Interviewer: How does a small helical protein grip a surface that mixes exposed hydrophobic side chains with charges, without leaving polar groups stranded?

Designer: That is the problem posed by ribonuclease P protein component 2 from Halobacteria. Every structure and binding effect here, however believable, is computed rather than measured.

Interviewer: The target is: MKHLPKHLQPRYRYLAVEFTLAHERSVTREEFQKACWVSARQLLGDTGSANCGLQVVKFTFNNEHGKAIVRVRRNTESKARAAIACIAKISDTPAFIFIRGTSGTVRSCEEKYLHGPSL

The starting 91-residue minibinder is: MSSKEKRARAIILFAAILEAAVKKLVAERAKSRSRDDIYKEAMDLLDEADDEILSELDEYDDSSERDYYRFIYENVVDQIELVADVLAEDN

This is the structural model for those sequences.
């Protein structure tokens, strides 16, 4: 099976993110994605936010607890972590959000950080 | 009050603290303040909230609820530090 040239430098980092809502409601991937983009724009401005290239690539939500993998551009990891750390609400619902870890691939991120119990 | 309700109160409290701290940090960065000034302002906000947190903990005799509050608190401190560092890099 043919694939990309083996020497291509990774262009992205992946953040394992967890959150817990204060109130019973569901949160969609799109709502979480919007919360991330709003926070990034607020903290970093339009240019800084765009440079992060922030995208939610995996998302699960169960019983007020969310787990996500967020893809960001390689050189924006610290800025993206700060933008996610600034999220205090998702769709006007207070939330506690934190980053479990980062990795160079989605699979590594899932294996290392997202199989543990939710808080 | 149930464990679920106690955890919800903790989330609401720390969400409010984090939101206030971020707004303050962004405002101080707009004034071209040093990293130390930005960080000090954020820590002052956390210190004000510590009295409220301690009052909440005194109401709860369950060690698991105290551990949960501490877990959130320590993460919020780390998150405020990260935000302050990022904002200071742009100055």
């Amino acid at each position: 099976m043919k694939h990309l040239p083996k020497h291509l430098q990774p262009r992205y980092r992946y953040l394992a993110v967890e959150f817990t809502l204060a109130h019973e409601r569901s949160v969609t991937r799109e709502e979480f994605q919007k919360a991330c983009w709003v926070s990034a724009r607020q903290l970093l401005g339009d240019t800084g936010s765009a440079n992060c290239g922030l995208q939610v690539v995996k998302f699960t939500f169960n019983n007020e607890h969310g787990k996500a993998i967020v893809r960001v551009r390689r050189n924006t990891e610290s800025k993206a972590r700060a933008a996610i750390a600034c999220i205090a609400k998702i769709s006007d619902t207070p939330a506690f959000i934190f980053i479990r870890g980062t990795s160079g691939t989605v699979r590594s991120c899932e294996e290392k950080y997202l199989h543990g119990p939710s808080l | 009050m149930s464990s679920k309700e106690k955890r919800a109160r903790a989330i609401i409290l720390f969400a409010a603290i984090l939101e206030a701290a971020v707004k303050k940090l962004v405002a101080e960065r707009a004034k071209s303040r040093s990293r130390d000034d930005i960080y000090k302002e954020a820590m002052d906000l956390l210190d004000e909230a510590d009295d409220e947190i301690l009052s909440e903990l005194d109401e709860y005799d369950d060690s698991s609820e105290r551990d949960y509050y501490r877990f959130i608190y320590e993460n919020v401190v780390d998150q405020i530090e990260l935000v302050a560092d990022v904002l200071a890099e742009d100055n």

Swapped residues are always the binder's, and the residues they touch are the target's. The first round is Ile72→Leu/Gln79→Ile/Leu82→Asp/Val83→Tyr, in helix 3. Ile72 touches Phe96, Gln79 touches Ala85, and the others flank Ala82. Does this undermine the starting design?

Designer: Yes, severely, in the predictions. Asp82 pairs with Arg81, but binder Val86 loses Ala82 and Leu87 loses Leu43. Bulky Tyr83 may pry the surfaces apart.

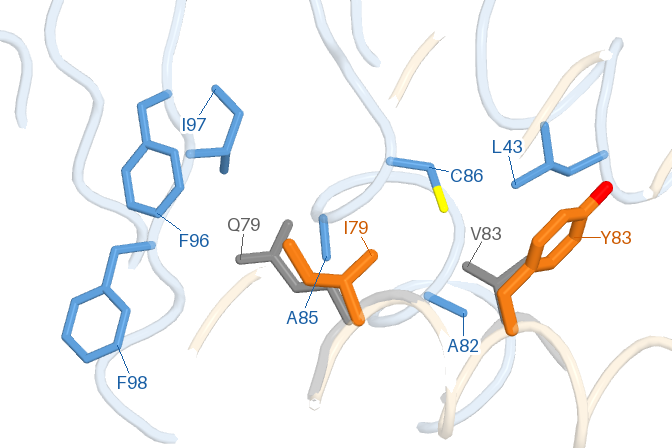
Val83→Tyr and Gln79→Ile near target Leu43, Ala85 and Cys86, with old side chains gray, new ones orange and target residues blue. These views use one predicted model apiece and draw its polar contacts as dashes; some don't hold up in repeat predictions, and the text doesn't count them.

Interviewer: Ala8→Leu/Leu18→Ile/Asn75→Val/Gln79→Trp changes residues touching Ala22, Ala88, Phe96 and Ala85, respectively. Gain or loss?

Designer: A predicted loss. Ile18 and Trp79 reach Cys86, but binder Val83 loses it and Ala82, perhaps crowded out.

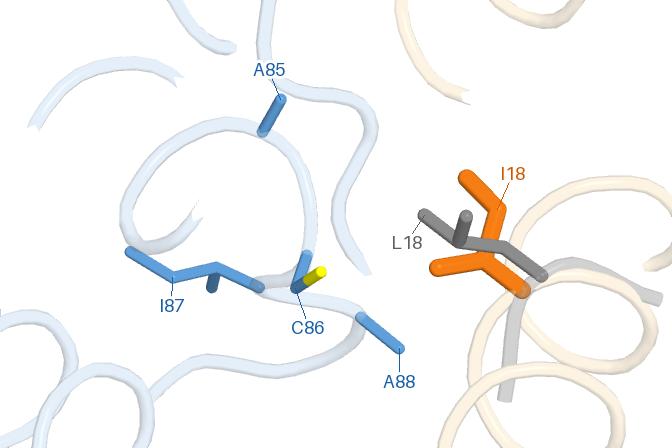
Leu18→Ile near target Cys86 and Ala88.

Interviewer: Ile12→Leu/Leu18→Met/Ile72→Thr/Leu82→Pro alters contacts with Pro94, Ala88, Phe96 and Arg81. Would binding stay the same?

Designer: No, predicted binding drops sharply, and no reliable complex emerges. Proline, lacking a backbone amide hydrogen, probably disrupts helix 3.

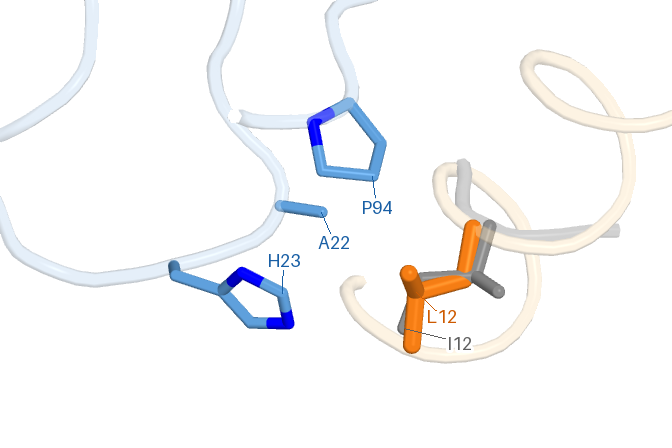
Ile12→Leu near target Ala22, His23 and Pro94.

Interviewer: In Ala8→Ser/Ala15→Pro/Asn75→Thr/Val83→Arg, the originals touch Ala22, Pro94, Phe96 and Cys86. A verdict on the prediction?

Designer: Collapse. The binder's placement becomes uncertain. A helical proline and a charge in a nonpolar patch are both suspects.

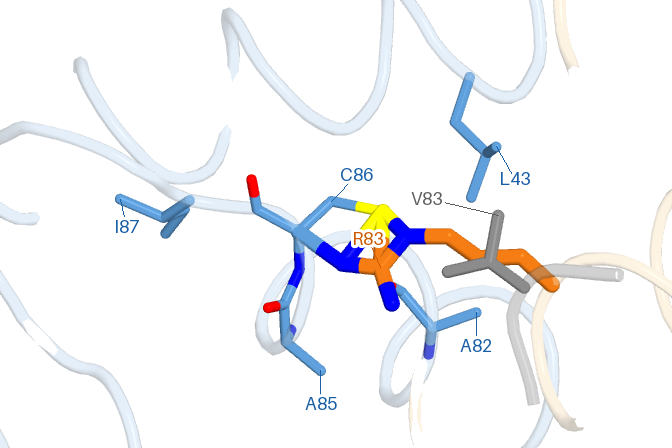
Val83→Arg near target Ala82 and Cys86.

Interviewer: Ala8→Pro/Ile12→Val/Ala15→Asn/Leu18→Asp reworks the face of helix 1 against Ala22, Pro94 and Ala88. What is expected?

Designer: Probably much weaker binding, with no convincing docked arrangement. Proline may distort the helix, and aspartate is costly to bury.

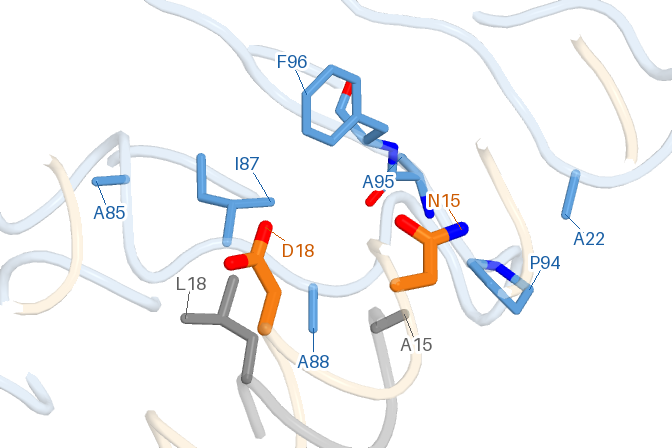
Ala15→Asn and Leu18→Asp near target Ala88 and Pro94.

Interviewer: Next is Ala15→Ser/Leu18→Met/Tyr60→Ile/Tyr68→Phe. Ala15 and Leu18 touch Ala88, loop residue Tyr60 has no lasting contact, and Tyr68 grazes Thr20 and Leu119. Does this undermine what works?

Designer: No, it is predicted to build on it, and becomes the working design. Ser15 hydrogen-bonds to Ala88's backbone, flexible Met18 adds Cys86, and Phe68 settles against Leu119. These modest changes may refine the fit, though none is isolated.

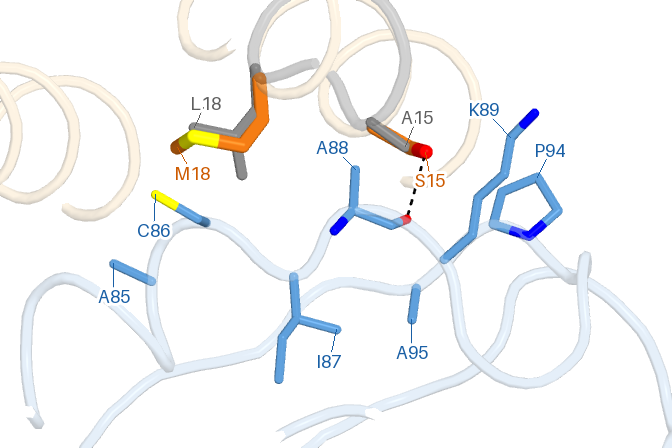
Ala15→Ser and Leu18→Met near target Cys86, Ala88 and Pro94.

Interviewer: Consider Arg7→Pro/Ile11→Thr/Arg29→Glu/Leu82→Phe. Arg7 brushes Leu119, Ile11 lies against Thr20 and Phe96, Arg29 bonds to Leu43's backbone, and Leu82 meets Arg81. Gain or loss?

Designer: A large predicted loss. Thr11 hydrogen-bonds to Thr20, but Pro7 and Glu29 make no stable contact. Proline and a more polar position 11 may unsettle helix 1.

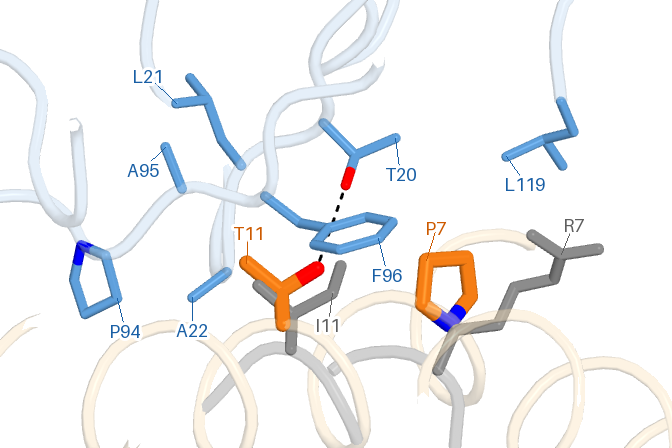
Ile11→Thr and Arg7→Pro near target Thr20, Phe96 and Leu119.

Interviewer: With Arg7→Lys/Val22→Ile/Phe71→Tyr/Val86→His, the originals graze Leu119 and touch Cys86, Phe96 and Lys79. Would binding hold steady?

Designer: No, it is predicted to decrease. Tyr71 bonds to Arg100 but leaves Phe96, while His86 shifts toward Leu43 and Leu44. Binder Ser15 loses its hydrogen bond, suggesting a shifted fit.

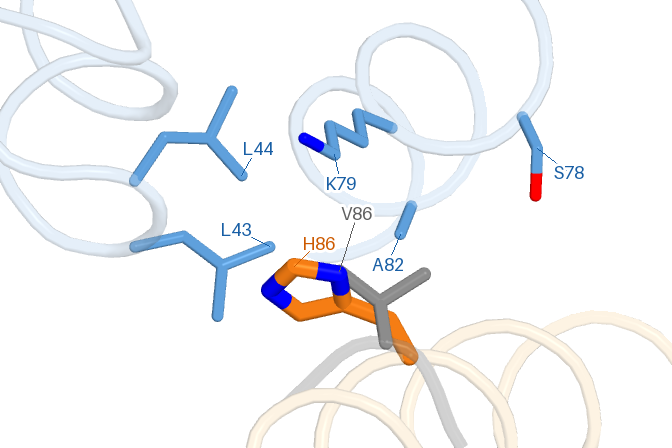
Val86→His near target Leu43, Leu44 and Lys79.

Interviewer: Take Val26→Glu/Phe71→Tyr/Val76→Leu/Leu87→Glu. Val26 grazes Leu43, Leu87 rests on it, and the others touch Phe96. The prediction, briefly?

Designer: Steep decline. Glu26 bonds to Gln42, but carboxylates beside hydrophobic Leu43 probably cost more than that repays. Tyr71 again misses Phe96.

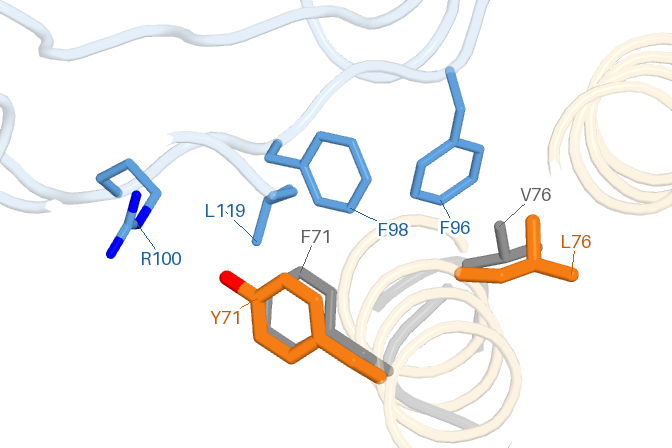
Phe71→Tyr and Val76→Leu near target Phe96 and Phe98.

Interviewer: Ala8→Met/Leu82→Ser/Val83→Leu/Leu87→Tyr replaces residues on Ala22, Arg81, Ala82 and Leu43. What is expected?

Designer: Probably far weaker binding. Tyr87 bonds to Leu43's backbone, but Ser82 only skims Ala82 and Leu83 leaves it. Uncovering that small residue may be the cost.

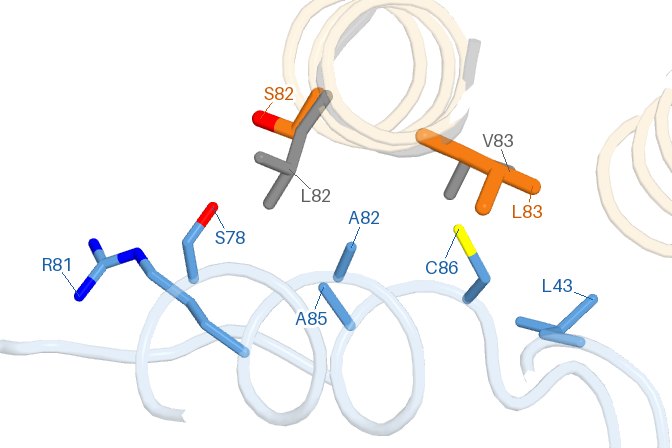
Val83→Leu and Leu82→Ser near target Arg81, Ala82 and Cys86.

Interviewer: In Phe71→Asn/Ile72→Lys/Asn75→Asp/Val86→Ile, the first three touch Phe96, and Val86 touches Lys79 and Ala82. Does this undermine the working design?

Designer: Yes, heavily, as modelled. Asn71 and Asp75 disengage, though Lys72 lies along Phe96 and Phe98. Those rings likely need hydrophobic cover.

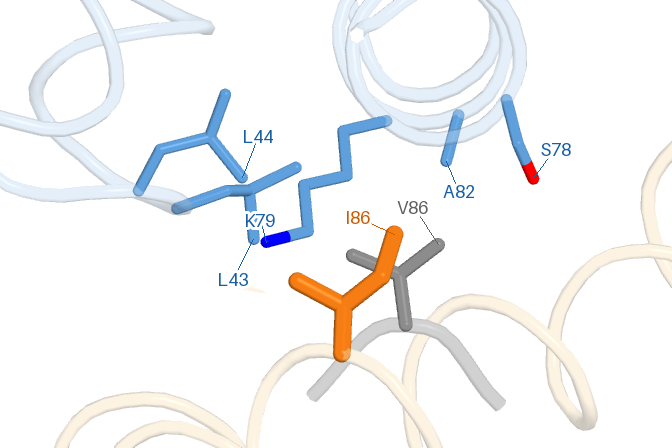
Val86→Ile near target Leu44, Lys79 and Ala82.

Interviewer: Ile12→Asn/Ser15→Asp/Phe68→Leu/Leu82→Tyr changes partners of Pro94, Ala88, Leu119 and Arg81. Gain or loss?

Designer: A major predicted loss. Asn12 scarcely reaches Pro94, Asp15 lacks serine's backbone bond, and binder Glu19 loses its salt bridge to Lys89. Added polarity may dislodge helix 1.

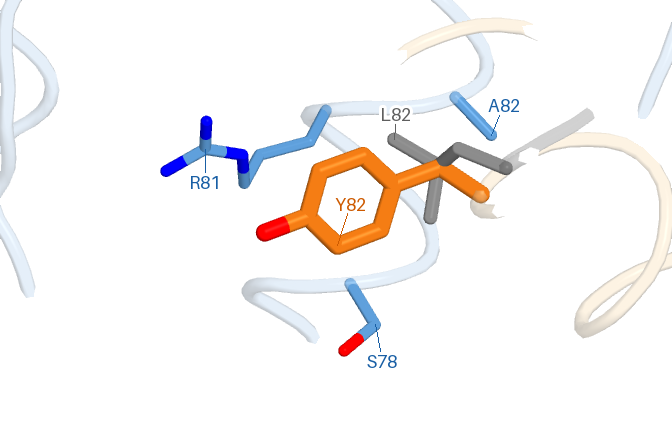
Leu82→Tyr near target Arg81 and Ala82.

Interviewer: Now Met18→Phe/Glu19→Leu/Phe71→Tyr/Ile72→Phe. Met18 touches Cys86 and Ala88, Glu19 pairs with Lys89, and the others meet Phe96. Would binding be unchanged?

Designer: No, it is expected to fall greatly. Phe72 covers Phe96 and Phe98, but the salt bridge disappears and Phe18 leaves Ala88, probably loosening the hold on that loop.

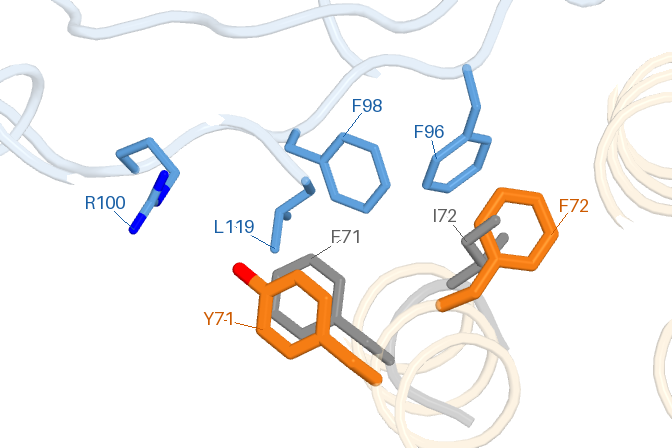
Phe71→Tyr and Ile72→Phe near target Phe96 and Phe98.

Interviewer: In Met18→Trp/Val22→Tyr/Val76→Tyr/Val86→Trp, the first two touch Cys86, Val76 touches Phe96, and Val86 touches Ala82. A verdict on the prediction?

Designer: Plunge. Trp18 and Tyr22 find backbone hydrogen bonds, but binder Ser15 loses its own. So many large rings may prevent close seating.

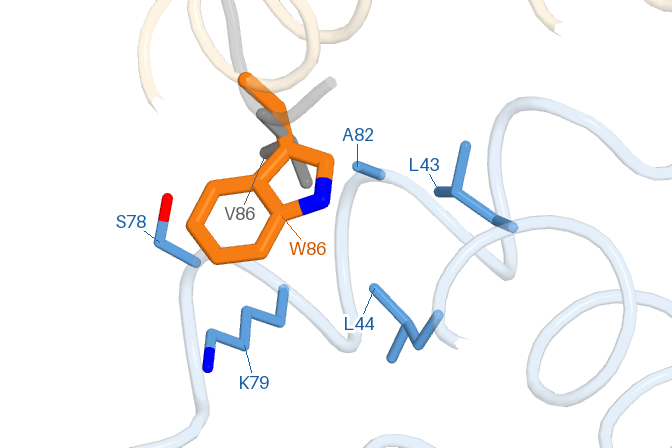
Val86→Trp near target Leu43, Leu44, Lys79 and Ala82.

Interviewer: Ile11→Val/Glu19→Gly/Phe71→Thr/Ile72→Leu changes Lys89's partner, Glu19, and residues on Phe96. What is expected?

Designer: Probably diminished binding. Val11 and Thr71 fall short of Phe96, and glycine cannot form the salt bridge. The smaller side chains likely leave gaps.

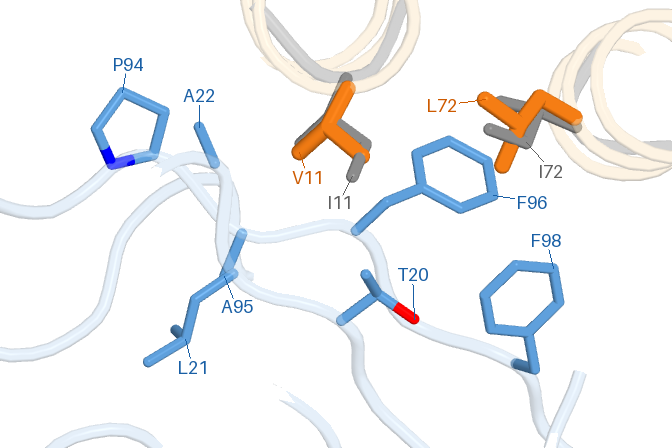
Ile11→Val and Ile72→Leu near target Ala22, Phe96 and Phe98.

Interviewer: Consider Arg29→Met/Phe68→Tyr/Gln79→Leu/Leu87→Phe. Arg29 and Gln79 bond to the backbones of Leu43 and Ile97, Phe68 touches Leu119, and Leu87 touches Leu43. Does this undermine the working design?

Designer: Yes, greatly, by prediction. Methionine and leucine side chains cannot make those bonds, and Tyr68 leaves Leu119. The losses may compound.

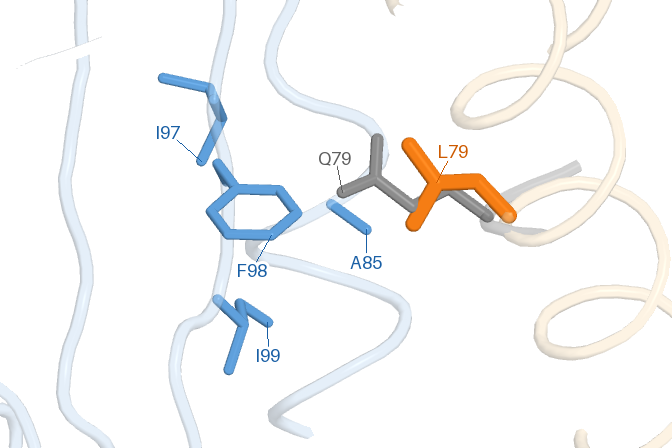
Gln79→Leu near target Ala85 and Ile97.

Interviewer: In Ala8→Asp/Ile12→Val/Arg29→His/Asp90→Ala, the first two touch Ala22, Arg29 bonds to Leu43, and Asp90 pairs with Lys79. Gain or loss?

Designer: Seemingly neither; the predictions are about level, so the working design stays. His29 and Ala90 lose their contacts, and Asp8 sits near like-charged Glu64. The contacts don't explain this tolerance.

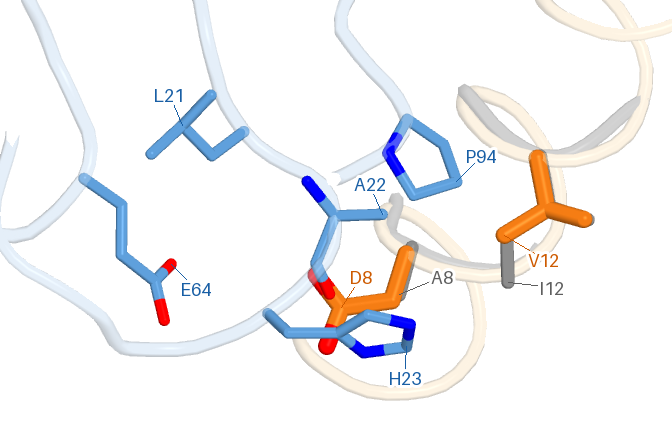
Ile12→Val and Ala8→Asp near target Ala22, Glu64 and Pro94.

Interviewer: Take Lys24→Arg/Val26→Ile/Ile72→Leu/Asn75→Leu. Lys24 has no lasting contact, Val26 grazes Leu43, and the others touch Phe96. Would binding remain the same?

Designer: No, it is predicted to increase, making this the working design. Ile26 rests on Leu43, Leu72 keeps Phe96, and Leu75 spans Phe96 and Phe98, while Arg24 stays uninvolved. Fuller hydrophobic cover plausibly helps, though the swaps share the credit.

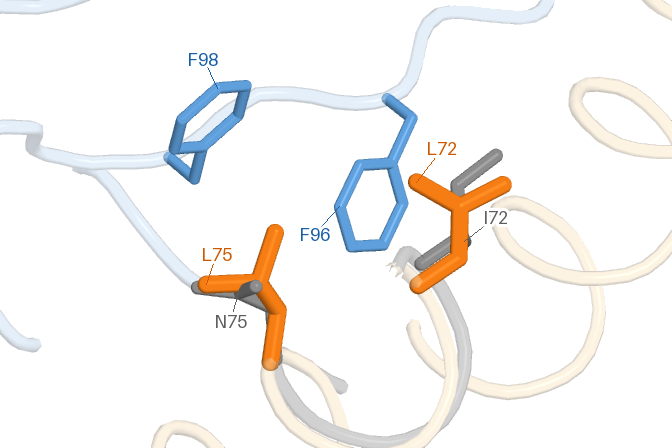
Asn75→Leu and Ile72→Leu near target Phe96 and Phe98.

Interviewer: In Arg7→Glu/Phe14→Pro/Arg29→Met/Leu87→Val, the arginines bond to the backbones of Leu119 and Leu43, Phe14 touches Phe96, and Leu87 touches Leu43. A verdict on the prediction?

Designer: Plummet. Both bonds vanish, Val87 hardly reaches Leu43, and Pro14 probably kinks helix 1.

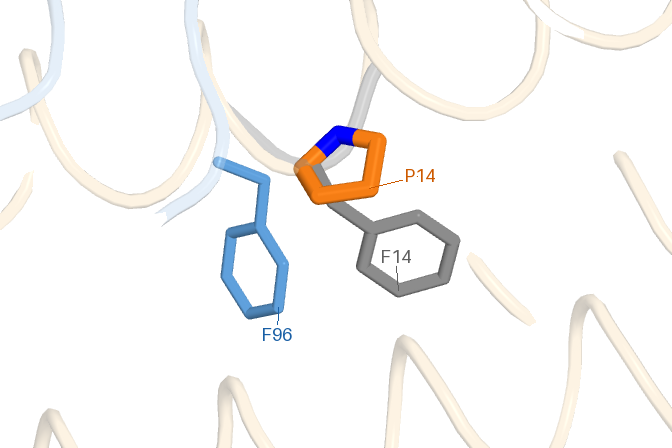
Phe14→Pro near target Phe96.

Interviewer: Which design comes out best?

Designer: The one carrying Ala15→Ser/Leu18→Met/Tyr60→Ile/Tyr68→Phe and Lys24→Arg/Val26→Ile/Ile72→Leu/Asn75→Leu. It is predicted to bind far better than the start, with a confidently modelled interface.

Its sequence is: MSSKEKRARAIILFSAIMEAAVKRLIAERAKSRSRDDIYKEAMDLLDEADDEILSELDEIDDSSERDFYRFLYELVVDQIELVADVLAEDN

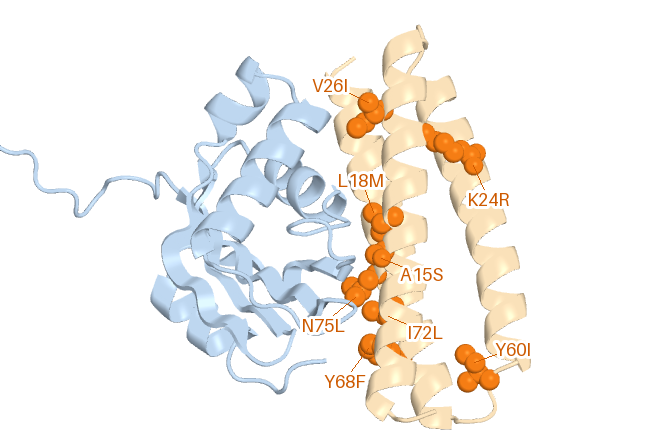
The final complex, with the target pale blue, the binder pale orange and side chains that differ from the start as orange spheres.

Interviewer: What does this target want from a binder?

Designer: The predictions favor hydrophobic cover for target Phe96, Phe98 and Leu119, supplied by binder Ile11, Phe14, Phe68, Phe71, Leu72, Leu75 and Val76. Around target Leu43, Ala82 and Cys86, they favor moderate aliphatic side chains: binder Val22, Ile26, Leu82, Val83, Val86 and Leu87.

Charges fit at the rim, where binder Lys4 pairs with target Glu24 and Glu64, and binder Glu19 with target Lys89. Binder Arg7 and Arg29 bond to the backbone, although Arg29 appears replaceable.

The predictions argue against helical prolines, charges on the hydrophobic patches and large rings where compact residues already fit. Because the swaps come in groups, each preference is an inference, but added contacts alone do not assure better predicted binding.